Mutating a nanobody against a bacterial HMA domain

The target is an HMA domain-containing protein from Pseudomonadota, possibly one domain of a longer chain: MKIEILDIAGPITAEAAEAAGARLKALQGVQHVSFFDAPASLHARLEDIAPTRAELVAVLEQAGVRVEAPRHPHASGSCCGGCGS

The starting binder is a 120-residue nanobody: QVQLQESGGGLVQAGGSLRLSCAASGSFSSILQTGWYRQAPGKQRELLASIYIGGRTAYADSVKDRFTISRDNAKNTVYLQINSLKPEDTAVYYCNSAIFDRGGALESYWGQGTQVTVSS

This is the structural model for those sequences.
């Protein structure tokens, strides 16, 4: 089980955040989605079989929610050496 | 409006194979993702395999060497090939699809389930 953090570009209303979270929860492997508003982000709790970050972002963009590029993608193993994609 | 219909289950001897089908029908825009689950009596439903609209597949470790998910876009049908079946694979198998309706809403739908029974 892991958490994917989707930082939202720009301001978002609570209604839009709730709708975006509901869209993500329709996907297999997304157990729970929480909205945090300072800074604006959606946190998706993911099972082992789950959408990739790119798939989650695509769903959000279809709902009109822009997601910032990921912060350092390597939260789980390296201090700063794995700077990729 | 949208219906998922599973088929292909049945009774099979251990070591045998089945191909399950999940056919989508009704009024919808597109199918984003389809997954296969199973639930044995007294157990929780478990996700076995998933296929995304772009063709990416994923499998639970417990089945990855024996199960293969695939899709026929022309028929709006997703298949689960289940090989080398064991008695512990006995369960009701369900498909679930995340589907965009014509209004742009994304919703998930379940099929009715198909029974797979593996005898030794």
């Amino acid at each position: 089980m892991k958490i994917e953090i989707l930082d939202i570009a720009g301001p978002i209303t609570a209604e839009a955040a709730e709708a975006a979270g509901a869209r993500l929860k329709a996907l297999q492997g997304v157990q729970h989605v929480s909205f945090f508003d300072a800074p604006a982000s959606l946190h998706a709790r993911l099972e082992d079989i789950a959408p990739t970050r790119a798939e989650l972002v695509a769903v959000l963009e279809q709902a009109g929610v822009r997601v910032e590029a990921p912060r350092h993608p390597h939260a789980s193993g390296s201090c700063c050496g794995g700077c990729g994609s | 409006q949208v219906q998922l219909q599973e088929s292909g289950g049945g009774l099979v001897q251990a070591g045998g194979s089945l191909r399950l089908s999940c056919a989508a029908s009704g009024s919808f825009s597109s199918i984003l993702q389809t997954g296969w689950y199973r639930q044995a009596p007294g157990k929780q439903r478990e996700l076995l395999a998933s296929i995304y609209i772009g063709g990416r597949t994923a499998y639970a470790d417990s089945v990855k060497d024996r199960f293969t998910i695939s899709r026929d876009n022309a028929k709006n049908t997703v298949y689960l090939q289940i090989n080398s079946l064991k008695p512990e694979d006995t369960a009701v198998y369900y498909c679930n699809s995340a589907i965009f309706d014509r209004g742009g809403a994304l919703e998930s739908y379940w099929g009715q389930g198909t029974q797979v029974t593996v005898s030794s």

Residues are numbered sequentially along each chain, not by an antibody scheme. The target site combines helical residues (Arg23, Ala26, Glu55, Val59, Gln62) with loop residues, among them Leu27, Gln28 and the stretch from Ile49 to Thr52. The nanobody meets it with all three CDRs and part of its framework. All structures and binding effects here are model predictions, and experiments might show otherwise. Each mutant is made from, and compared with, the best design so far, called the current lead.

1. Arg56→Thr changes a CDR2 residue that forms a salt bridge with target Glu55, hydrogen-bonds to the backbone of target Ala50 and lies against target Thr52. The mutant ranks far lower, and the starting design remains the lead. No reliable pose emerges. Threonine is short and uncharged, so it probably cannot replace either the charge pairing or the reach of arginine.

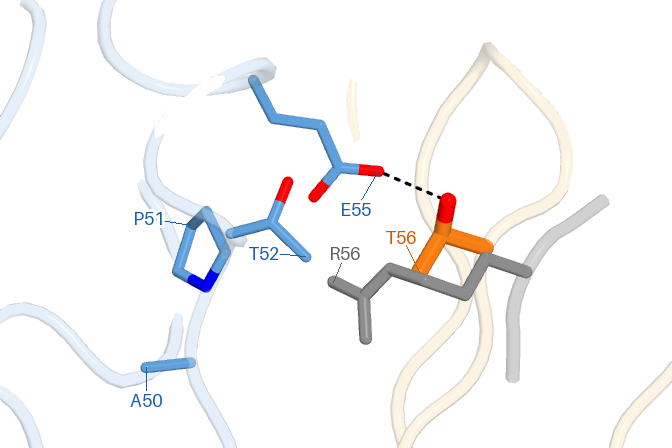
Arg56→Thr near target Ala50, Pro51, Thr52 and Glu55, with the old side chain in gray, the new one in orange and target residues in blue. Here and below, any dashes link polar atoms that lie close in one sampled model; the description keeps to bonds found in a majority of the models.

2. Ser108→Asp alters a CDR3 residue that only grazes target Ala26. The predicted effect is negative, and the mutation is dropped. The complex cannot be modelled with confidence, so the cause is uncertain, but a carboxylate may be costly to bury beside a nonpolar alanine.

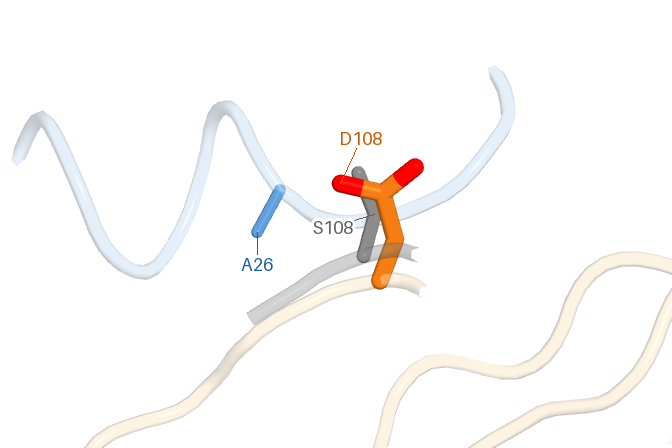
Ser108→Asp beside target Ala26.

3. Tyr52→Phe removes the hydroxyl from a CDR2 ring that rests against target Glu55. This mutant is predicted to bind more tightly and becomes the current lead. The ring keeps its contact with Glu55 and now also meets target Pro51. Aromatic rings pack well on proline, which may account for the gain in this setting.

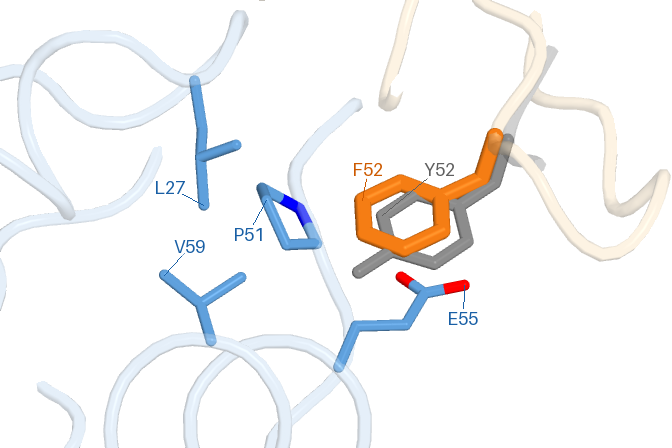
Tyr52→Phe among target Leu27, Pro51, Glu55 and Val59.

4. Gly35→Lys and Phe52→Asp come together. Gly35, in CDR1, makes a backbone hydrogen bond to target Gln28, while Phe52 covers target Pro51 and Glu55. The pair is computed to be strongly unfavorable and is discarded. There is no dependable pose to inspect. Lysine may crowd Gln28, and aspartate replaces a ring with a negative charge near Glu55, but their effects cannot be separated.

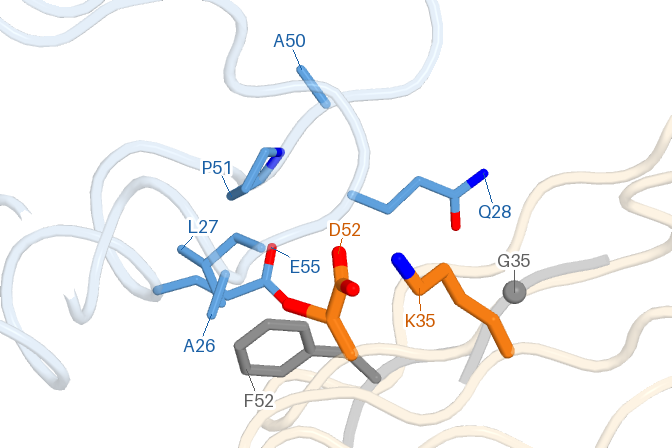
Gly35→Lys and Phe52→Asp, with target Leu27, Gln28, Pro51 and Glu55.

5. Gln33→Ser shortens a CDR1 side chain that lies against target Gln28 and hydrogen-bonds to its backbone. The mutant is a far better predicted binder and takes over as the current lead. Serine also hydrogen-bonds to Gln28, and the surrounding contacts shift. In CDR2, Phe52 gains target Ile49 and Ala50, and Ile53 reaches target Glu55. Meanwhile, binder Gly35 and Ser50 lose their hydrogen bonds to Gln28, and binder Leu32 leaves target Leu27. The smaller residue probably lets the surfaces settle into a better fit, even at the cost of some hydrogen bonds.

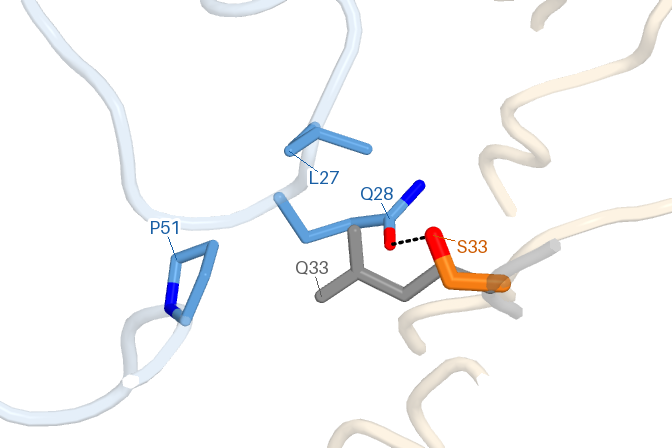
Gln33→Ser near target Leu27, Gln28 and Pro51.

6. Tyr59→Phe changes a CDR2 residue in marginal contact with target Ile49. The ranking is essentially unchanged, so the lead keeps tyrosine. Phenylalanine is just as peripheral, suggesting that the hydroxyl contributes little to the interface.

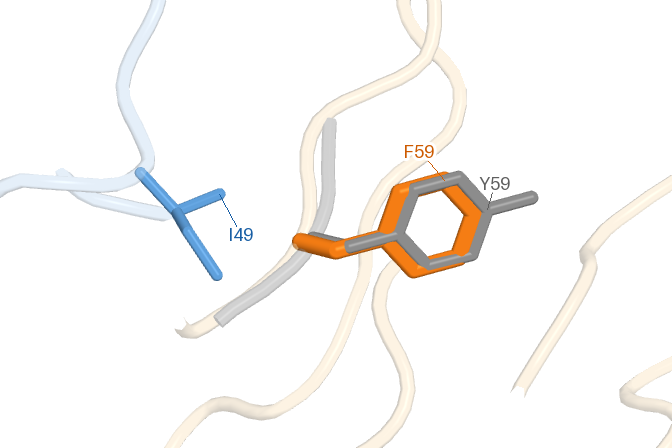
Tyr59→Phe beside target Ile49.

7. Ser33→Thr and Gly35→Ala each add a methyl group near target Gln28, which Ser33 hydrogen-bonds to and Gly35 scarcely touches. The mutant is predicted to bind more weakly and is set aside. Thr33 retains hydrogen bonding to Gln28 and Ala35 packs against it, but framework Leu47 loses its contact with that residue. Space around Gln28 may be tight, although neither methyl can be blamed individually.

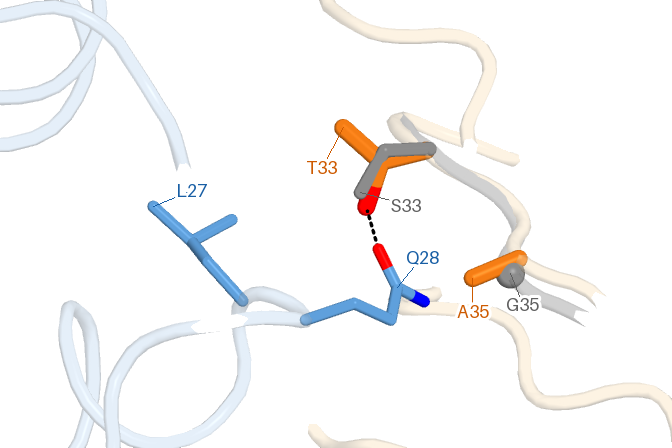
Ser33→Thr and Gly35→Ala beside target Leu27 and Gln28.

8. Phe52→Tyr restores the hydroxyl to a ring that now touches target Ile49, Ala50, Pro51 and Glu55. The predicted effect is neutral, and phenylalanine stays. Tyrosine hydrogen-bonds to the backbone of target Gln28 and Ala50, but its packing on Ile49 is gone, as is the contact of binder Ile53 with Glu55. These changes may cancel. The earlier advantage of phenylalanine seems to depend on its surroundings, which now include Ser33.

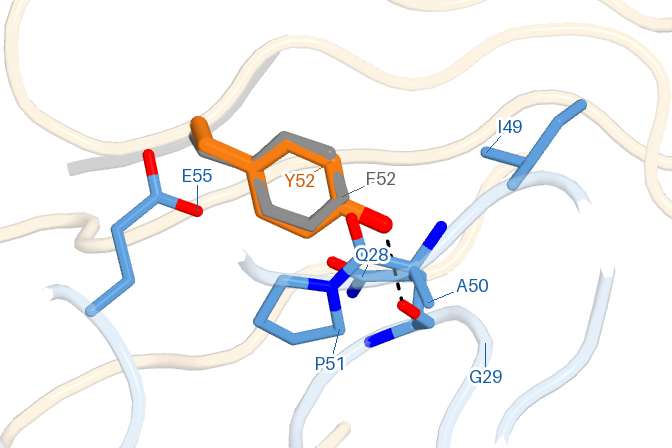
Phe52→Tyr among target Gln28, Ile49, Ala50, Pro51 and Glu55.

9. Ile53→Asn and Phe100→Tyr make two positions more polar. Ile53, in CDR2, lies against target Glu55, and Phe100, in CDR3, against target Gln62. The mutant ranks higher, and both mutations pass into the current lead. Asn53 has no persistent target contact, while Tyr100 remains on Gln62. Binder Leu32 and Phe52 now pack on target Leu27, with Phe52 giving up Ile49 and Ala50. Better burial of Leu27 could explain the gain, as could removing a hydrophobic side chain from beside a charge. Neither mutation can be credited alone.

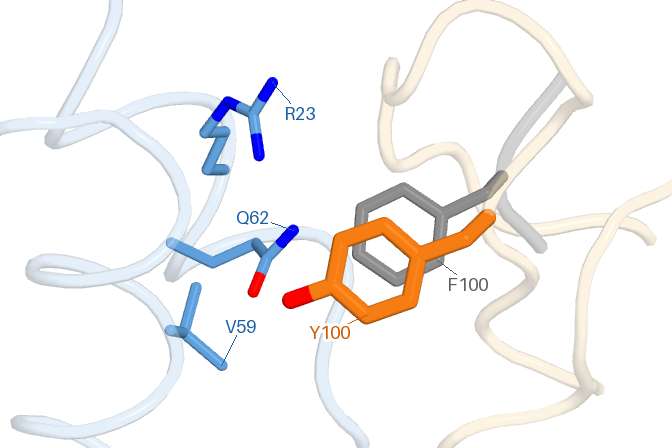
Phe100→Tyr near target Arg23, Val59 and Gln62.

10. Gly104→Ile and Ser108→Pro both lie in CDR3. The Gly104 backbone hydrogen-bonds to target Arg23, and Ser108 now rests on target Ala26. Predicted binding is much weaker, and the lead is retained. Ile104 only brushes Arg23, and Pro108 makes no lasting contact. Binder Asn96 loses a hydrogen bond to target Gln28, and Leu32 and Phe52 leave target Leu27, although binder Ala98 moves against Ala26 and Leu27. Both mutations restrict the backbone, so either could distort the loop.

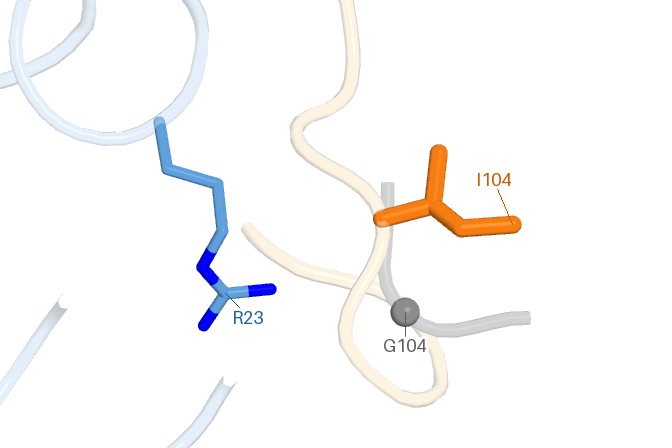
Gly104→Ile near target Arg23, with the old binder laid onto the new pose.

11. Phe52→Gln is combined with Leu106→Met. Phe52 contacts target Leu27, Pro51 and Glu55, while Leu106, in CDR3, contacts target Arg23, Ala26 and Val59. The result is a far poorer predicted binder and is not kept. Gln52 no longer touches Leu27, Met106 misses Val59, and binder Tyr100 comes away from target Gln62. Framework Tyr37 trades its packing on target Gln28 for a hydrogen bond. Lost hydrophobic packing is a likely cause, though the share of each mutation is unknown.

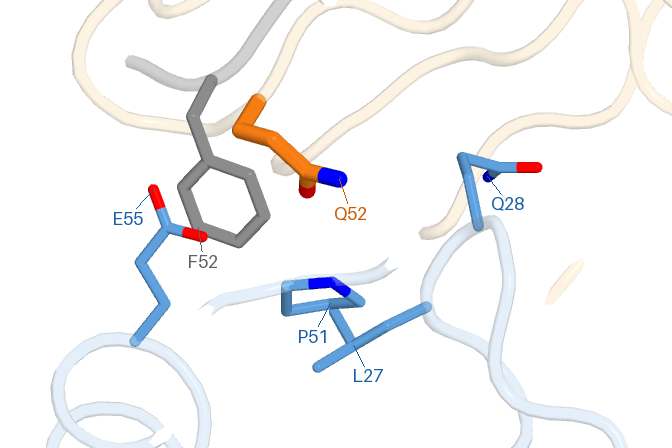
Phe52→Gln near target Leu27, Gln28, Pro51 and Glu55.

12. Tyr59→Phe is tested on the current lead, where the tyrosine still only skims target Ile49. The mutant ranks about the same and is not adopted. The new ring makes equally little contact, consistent with a position at the edge of the interface.

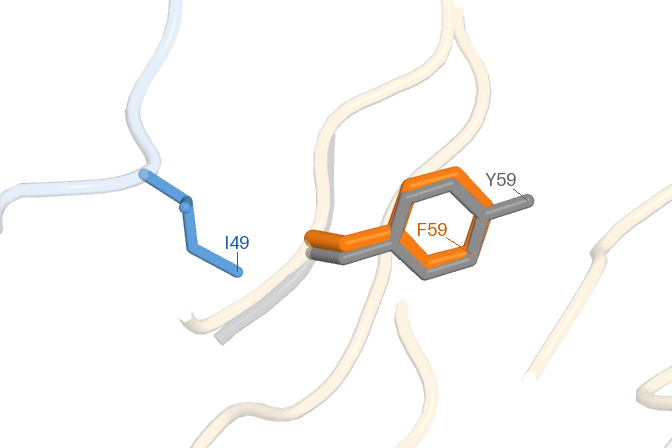
Tyr59→Phe next to target Ile49.

13. Ser33→Val and Ala98→Arg are introduced together. Ser33 hydrogen-bonds to target Gln28, and Ala98, in CDR3, lightly touches target Ala26, Leu27 and Gln28. The predicted effect is strongly negative, so the lead stands. No trustworthy pose is obtained. Valine lacks the hydroxyl for the serine's hydrogen bond, and arginine may be too large for the alanine's place. Either or both could be responsible.

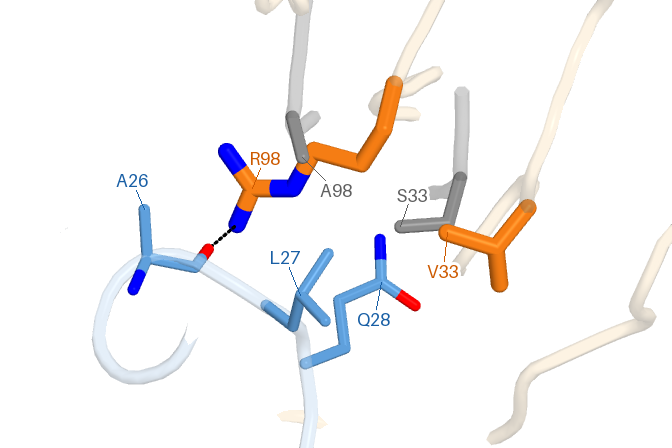
Ser33→Val and Ala98→Arg, with target Ala26, Leu27 and Gln28.

14. Gly104→Ala and Leu106→Ile alter the CDR3 residues that provide the backbone hydrogen bond to target Arg23 and the packing on target Arg23, Ala26 and Val59. The combination is computed to be unfavorable and is left behind. Ala104 preserves the hydrogen bond, but Ile106 touches only Arg23, and binder Phe52 shifts from target Leu27 to Ala50. Isoleucine branches closer to the backbone and may not span the patch as leucine does, though an effect of alanine on the loop cannot be excluded.

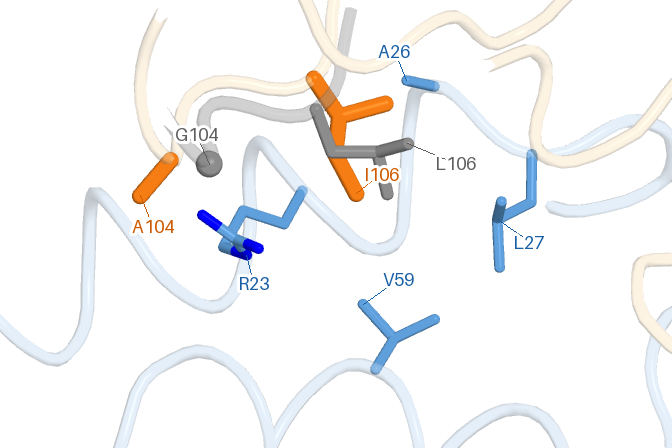
Gly104→Ala and Leu106→Ile among target Arg23, Ala26, Leu27 and Val59.

15. Ala98→Glu and Tyr100→Arg place charges in CDR3. Ala98 sits at the fringe of target Ala26, Leu27 and Gln28, and Tyr100 lies on target Gln62. This mutant ranks much lower and is discarded. Its binding geometry is too uncertain to interpret. A charge beside nonpolar residues and the loss of the ring on Gln62 are both plausible causes.

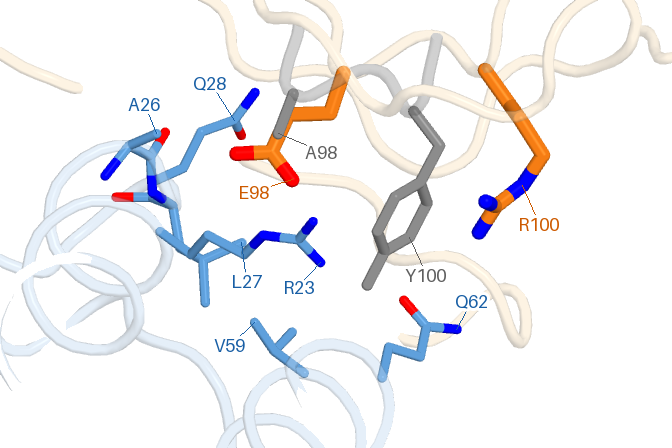
Ala98→Glu and Tyr100→Arg, with target Ala26, Leu27, Gln28 and Gln62.

16. Phe52→Tyr is made in the current lead, where the ring touches target Leu27, Pro51 and Glu55. Predicted binding is about the same, and phenylalanine is kept. Tyrosine holds Pro51 and Glu55 but not Leu27. Either ring seems adequate here, and losing the Leu27 contact need not be costly by itself.

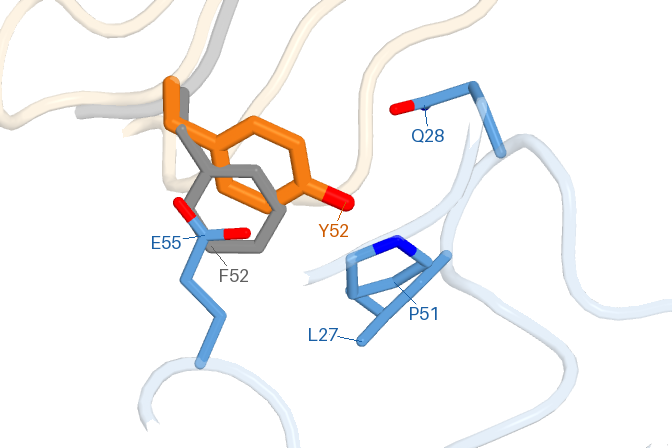
Phe52→Tyr among target Leu27, Gln28, Pro51 and Glu55.

The best design overall is mutant 9, which carries Gln33→Ser, Tyr52→Phe, Ile53→Asn and Phe100→Tyr. It ranks far higher than the starting nanobody, and its interface is predicted with confidence.

Its sequence is: QVQLQESGGGLVQAGGSLRLSCAASGSFSSILSTGWYRQAPGKQRELLASIFNGGRTAYADSVKDRFTISRDNAKNTVYLQINSLKPEDTAVYYCNSAIYDRGGALESYWGQGTQVTVSS

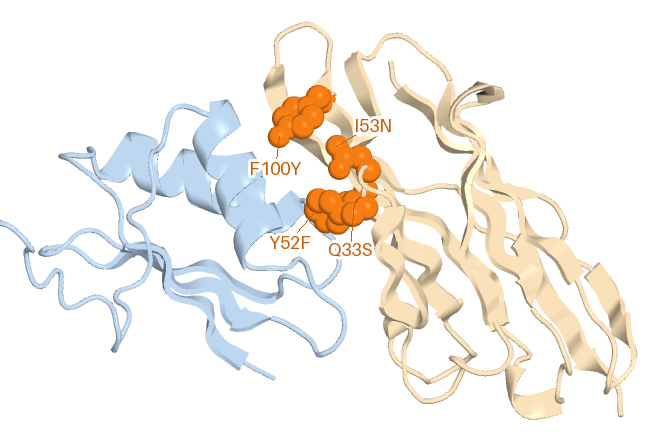
The whole final complex, with the target in pale blue, the binder in pale orange and the side chains that differ from the start as orange spheres.

For this target, the predictions favor a close fit around its Gln28. Binder Ser33 and Asn96 hydrogen-bond to that residue, while framework Tyr37 and Leu47 pack against it. A small hydroxyl-bearing side chain at binder position 33 gives the clearest gain. Mutants with larger residues at binder positions 33, 35 or 98 rank lower, although those last two positions are tested only in pairs.

Along target residues 49 to 55, the predictions favor a long, positive arginine at binder position 56 to pair with Glu55, and an aromatic ring at binder position 52 over Pro51. Phenylalanine and tyrosine serve about equally in the designs carrying Ser33, and they are also interchangeable at the peripheral binder position 59.

On the target's helices, the favored CDR3 has Leu106 spanning Arg23, Ala26 and Val59, a flexible Gly104 bonded to Arg23, and a small, neutral Ser108 against Ala26. Tyr100 lies on target Gln62 and is favored together with Asn53. The changes to avoid are shortening Arg56 to threonine and placing aspartate at 108. On the weaker evidence of paired mutations, the predictions also discourage replacing the rings at 52 and 100 with polar or charged chains, reshaping Leu106, and stiffening CDR3.